# Varying a minibinder against a non-canonical purine NTP pyrophosphatase

The target is a non-canonical purine NTP pyrophosphatase from candidate-phyla bacteria, and the sequence shown may be one domain of it.

Target sequence: MKRIIFVTGNKYKFEIAQKALKGTGVELIQQKIETPEIQSTDVREIASFSARYAARSLGKPVALTDAGWYITALNGFPGPFIKFINQWLTSEEILKLMEGKKDRRVTIKGCLAYCEPNGELITFSSQAIGSLSEKAVKTNKEENTSINELFIPEGYNGRVESEIPREEMIKYWAKVESYWEKLAGYLK

Starting binder, 88 residues: GLTPAERKALLFKELEAAKARVAKMKAAQKEKAKQSGDKEENRRNDHTIFMLQHMVNEGLKVLSEGDLDGAERYLTVSVLIIDKYLAQ

The target's site includes an aromatic and aliphatic surface (L74, F77, F81, F84, W88, L89, L97), the acidic E93, and a largely polar loop from E34 to T41. The binder meets it with its second and third helices. All structures here are computed, and every verdict on binding comes from a prediction about the interface, not a measurement.

## Trial 1: Q88→F

The binder's terminal Q88, which only grazes target W88, becomes phenylalanine. Computed binding holds level. The ring finds no lasting partner, which may explain why it adds nothing.

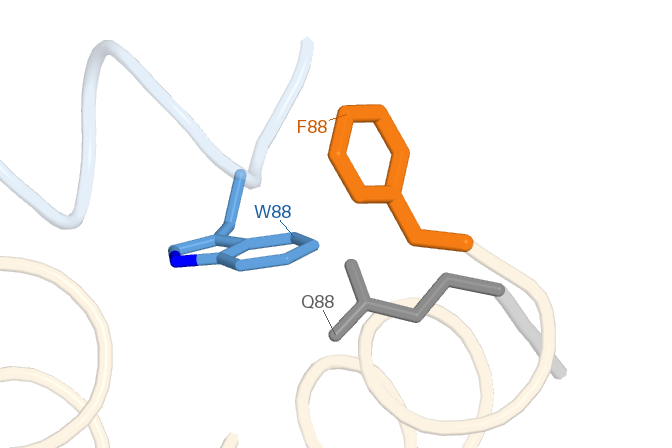
Q88→F near target W88, with the old side chain gray, the new one orange and target residues blue. Throughout, dashed lines are the polar contacts of just the one model drawn; the description keeps to bonds found in a majority of the models.

## Trial 2: K84→D

In helix 3, binder K84 lies against target W88, hydrogen-bonds to its backbone and forms a salt bridge with target E93. Changing it to aspartate is computed to be strongly unfavorable. D84 still touches W88, but the hydrogen bond and salt bridge are gone. Their loss is the likely cost, perhaps compounded by placing an acid near E93.

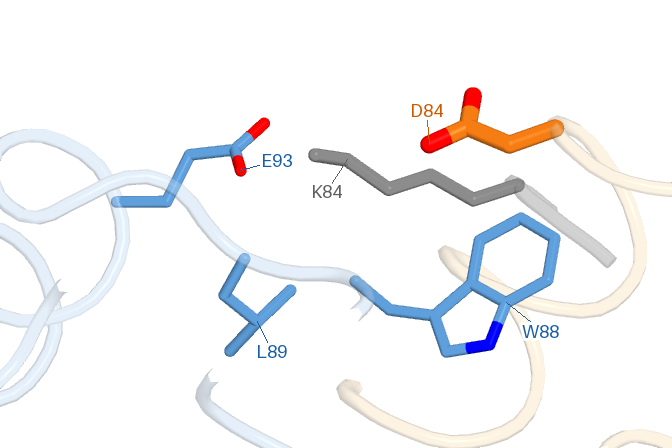
K84→D with target W88, L89 and E93.

## Trial 3: R73→I

Binder R73, also in helix 3, rests on target L74, close to the like charge of target K101. With isoleucine here, computed binding goes up, and this becomes the best design so far.

I73 keeps the L74 contact, and binder D67 and Y74 gain hydrogen bonds to target N75. A compact hydrophobic side chain probably suits the neighboring leucine while removing the charge repulsion.

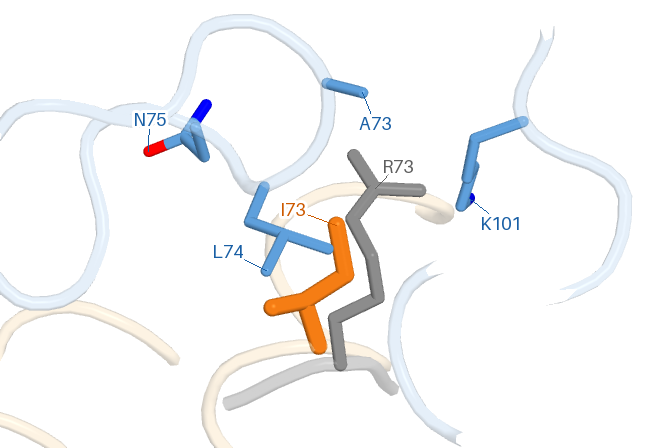
R73→I with target A73, L74, N75 and K101.

## Trial 4: V77→I

With R73→I carried forward, binder V77, which contacts target F77 and L97 from helix 3, becomes isoleucine. The variant ranks about the same. I77 has the same partners, suggesting that valine already covers this spot adequately.

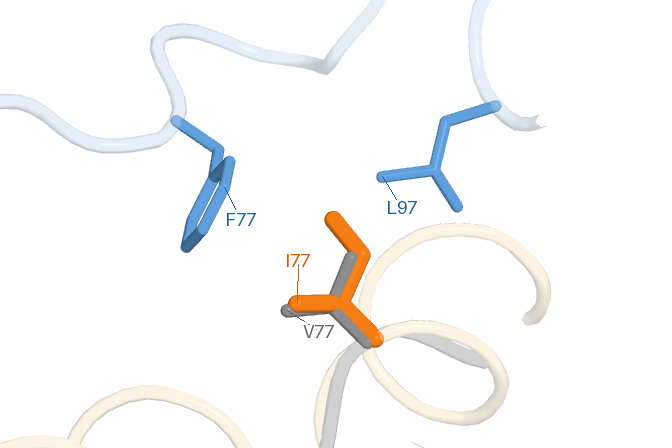
V77→I against target F77 and L97.

## Trial 5: R43→M

Methionine replaces binder R43, a helix 2 residue that forms a salt bridge with target E34. The predicted effect is neutral. M43 loses the bridge and only brushes target E37, so that charge pair seems to contribute little.

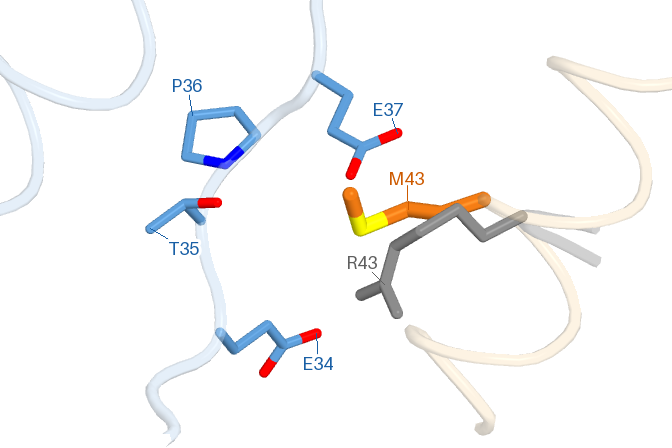
R43→M beside target E34, T35, P36 and E37.

## Trial 6: K39→T

Binder K39, in helix 2 and in marginal contact with target E34, becomes threonine. Computed binding is essentially unchanged. T39 has no stable contact, consistent with a position on the fringe of the interface.

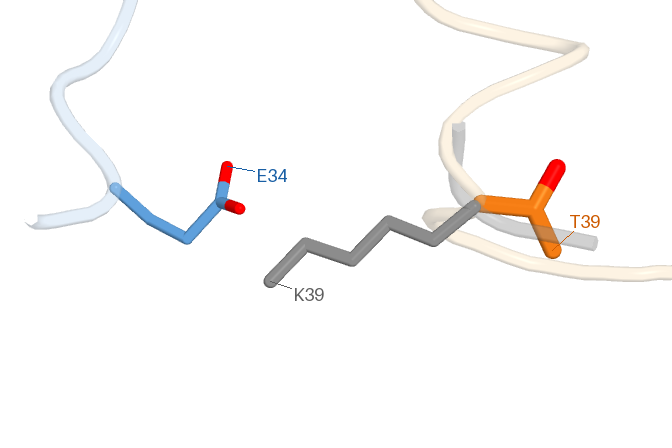
K39→T near target E34.

## Trial 7: Y85→F

Binder Y85 leans on target W88 from helix 3, and phenylalanine removes its hydroxyl. The change is computed to be neutral. F85 still meets W88, so the ring appears sufficient for this contact.

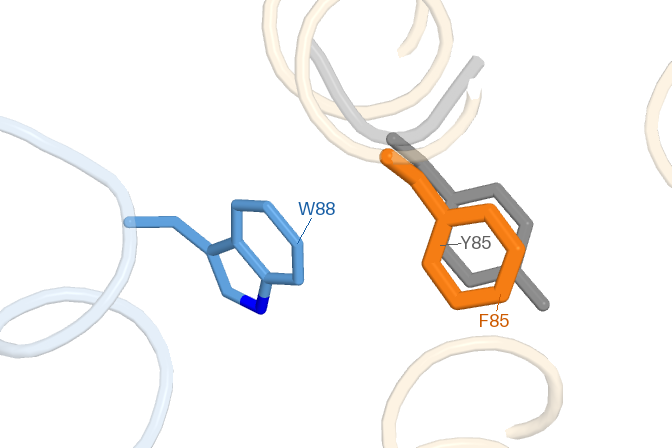
Y85→F against target W88.

## Trial 8: R43→N

Binder R43, the salt-bridge partner of target E34, now becomes asparagine. The ranking hardly moves. N43 just skims target E37, while binder H47 gains contact with target Q39. As with methionine, the bridge looks dispensable.

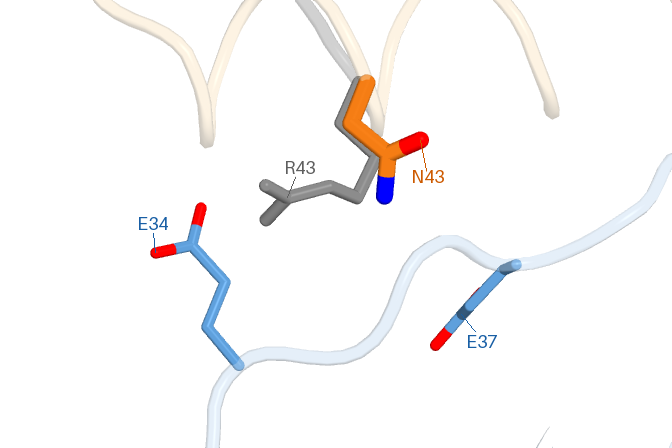
R43→N with target E34 and E37.

## Trial 9: K39→I

Isoleucine takes the place of binder K39, which scarcely reaches target E34. The predicted effect is negligible. Like threonine, I39 settles on nothing in the target, so polarity probably matters little here.

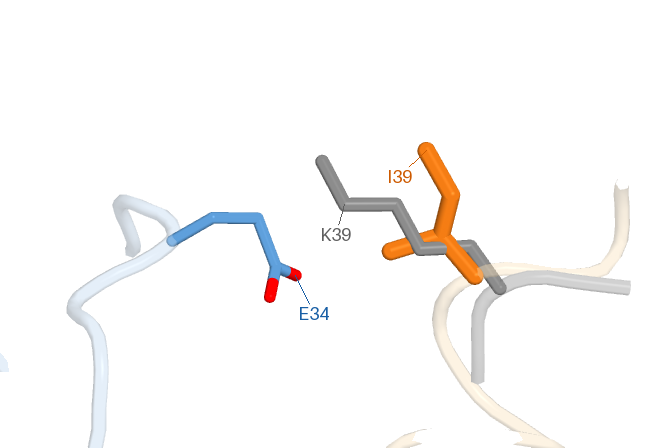
K39→I near target E34.

## Trial 10: I73→Y

Binder I73, in contact with target L74, becomes tyrosine. This variant ranks worse, and isoleucine stays. Y73 reaches target F77 and L97 as well as L74, but binder D67 and Y74 lose their hydrogen bonds to target N75. The bulky ring may disturb the local fit even as it touches more surface.

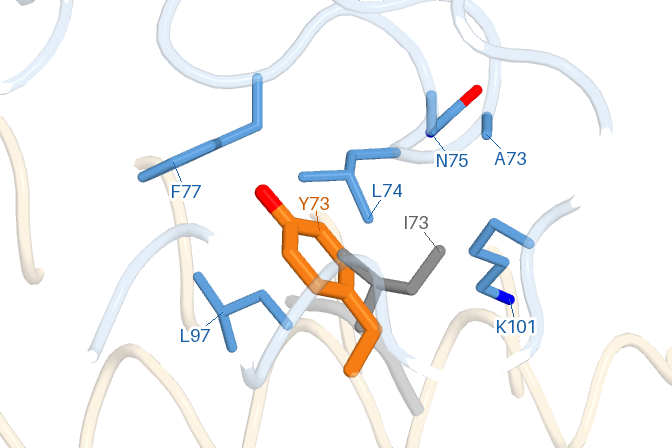
I73→Y among target L74, N75, F77, L97 and K101.

## Trial 11: D67→T

Binder D67, a loop residue hydrogen-bonded to target N75, changes to threonine. Computed binding stays about where it was. T67 makes no persistent contact, and binder Y74 also loses its bond to N75. These bonds therefore seem minor, and their loss alone is unlikely to explain the I73→Y result.

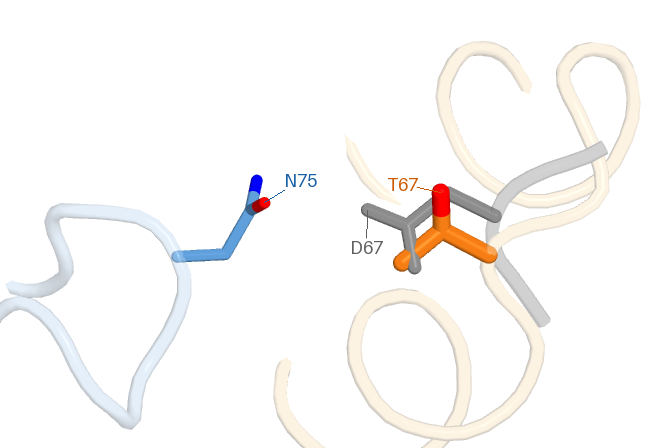
D67→T beside target N75.

## Trial 12: G70→N

Binder G70, in helix 3 with no regular target partner, becomes asparagine. The design ranks level with the best design so far. N70 touches target N75 while binder D67 loses its bond there, possibly trading one minor contact for another.

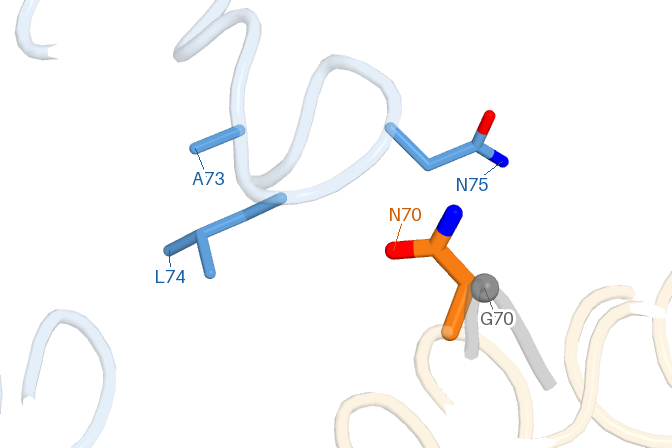
G70→N with target A73, L74 and N75.

## Trial 13: K84→F

Phenylalanine replaces binder K84, which lies along target W88, bonds to its backbone and pairs with target E93. Computed binding goes down sharply. F84 touches both residues but can form neither polar interaction. Since an acid and an aromatic both fare badly despite touching W88, lysine's charged, hydrogen-bonding tip is probably what matters.

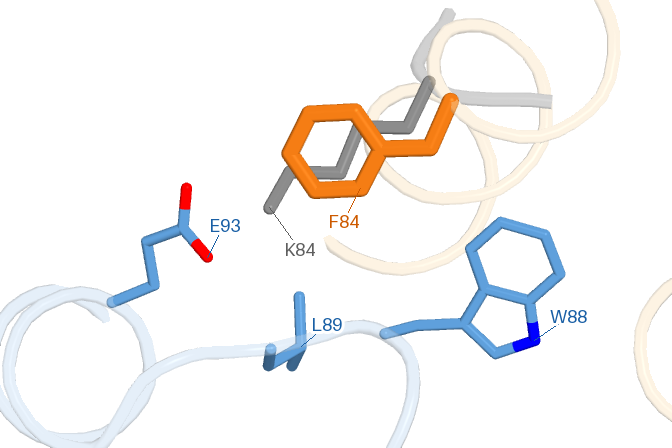
K84→F with target W88, L89 and E93.

## Trial 14: H54→K

Binder H54, which sits against target T41 and F81 from helix 2, becomes lysine. The predicted effect is positive, making R73→I + H54→K the best design so far.

K54 hydrogen-bonds to the backbone of target I38 and S40 and contacts Q39 and F81. The binder also shifts on the target. Its F50 leaves target S40 and gains E37 and I38, its T48 replaces its H47 against target F84, and its D46 loses a backbone hydrogen bond with target Q39. A flexible donor reaching the loop backbone is a plausible cause of the gain, though the rearrangement may contribute.

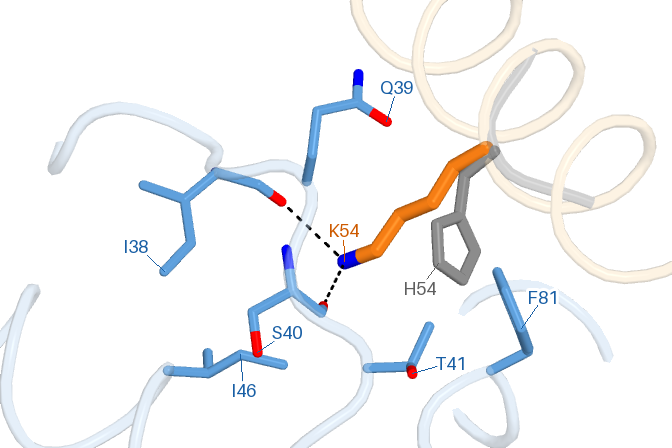
H54→K, with the old binder overlaid on the new pose, near target I38, Q39, S40, T41 and F81.

## Trial 15: I81→V

In the design carrying both changes, binder I81 in helix 3 contacts target F84, W88 and L89. Shortening it to valine is computed to make little difference. V81 gives up L89 but keeps the aromatic partners, which apparently suffice.

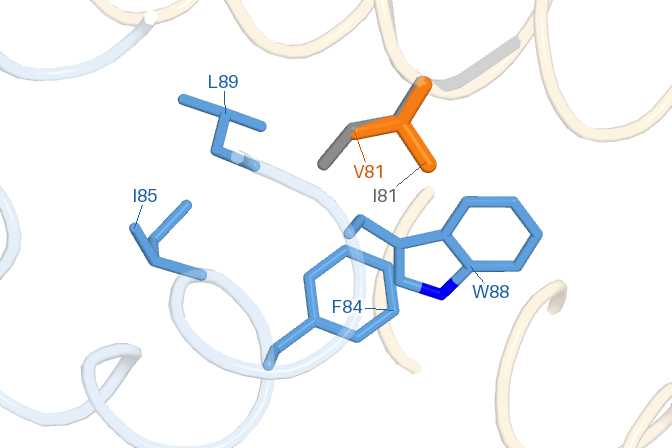
I81→V with target F84, I85, W88 and L89.

## Trial 16: K54→Q

Binder K54, bonded to the backbone of target I38 and S40 and touching Q39 and F81, becomes glutamine. The two designs rank alike, and lysine is retained. Q54 keeps the S40 bond and the F81 contact, while binder H47 and M55 gain packing against target E37 and I85, respectively. This suggests that hydrogen bonding to the loop matters more than positive charge.

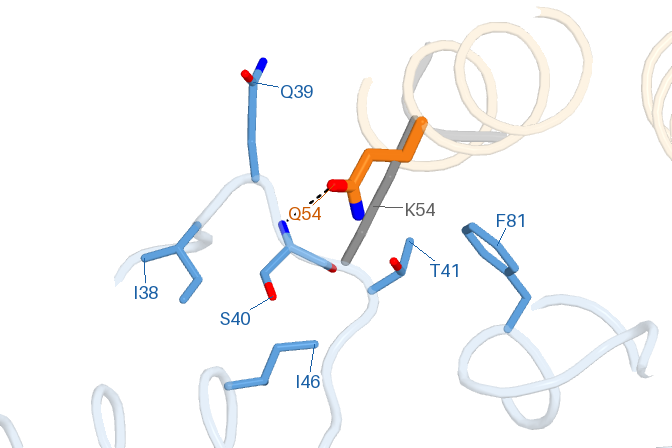
K54→Q near target I38, Q39, S40, T41 and F81.

## Trial 17: F50→L

Leucine replaces binder F50, which lies across target E37, I38 and Q39 from helix 2. Computed binding shows no clear change. L50 has no consistent contact, and binder H47 loses its hydrogen bond to E37. However, binder M51 now touches E37 and binder K54 forms a salt bridge with it, which may compensate.

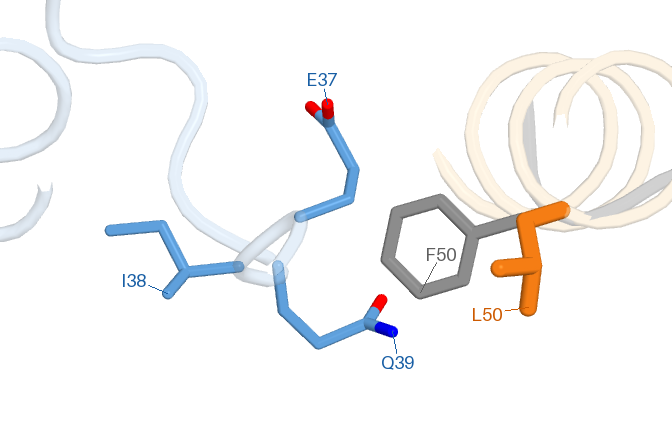
F50→L beside target E37, I38 and Q39.

## The resulting design: R73→I + H54→K

The best design overall carries R73→I + H54→K. It ranks far better than the start, and its interface is predicted with confidence.

Final sequence: GLTPAERKALLFKELEAAKARVAKMKAAQKEKAKQSGDKEENRRNDHTIFMLQKMVNEGLKVLSEGDLDGAEIYLTVSVLIIDKYLAQ

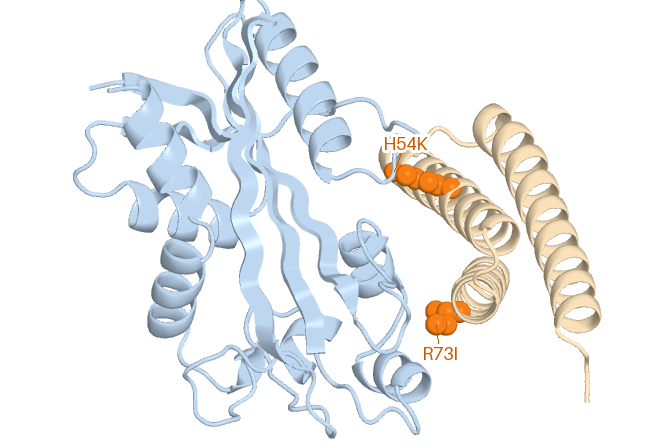
The final complex, with the target pale blue, the binder pale orange and the side chains from R73→I + H54→K as orange spheres.

## What this target wants from a binder

The predictions favor lysine at binder position 84, where it can reach both the backbone of target W88 and the charge of E93. At position 73 they favor a compact hydrophobic residue, isoleucine, against target L74. At position 54 they favor a flexible hydrogen-bond donor, lysine or glutamine, that reaches the target backbone around S40.

Around these, binder T48, M51, L52, M55, Y74, V77, L80, I81 and Y85 cover the target's hydrophobic surface in the model. Conservative changes at 77, 81 and 85 are tolerated, and the others in this group are untested. The changes tried at binder positions 39, 43, 50, 67, 70 and 88 have little predicted effect.

The predictions argue against aspartate or phenylalanine at 84 most strongly, and also against arginine or tyrosine at 73 and histidine at 54.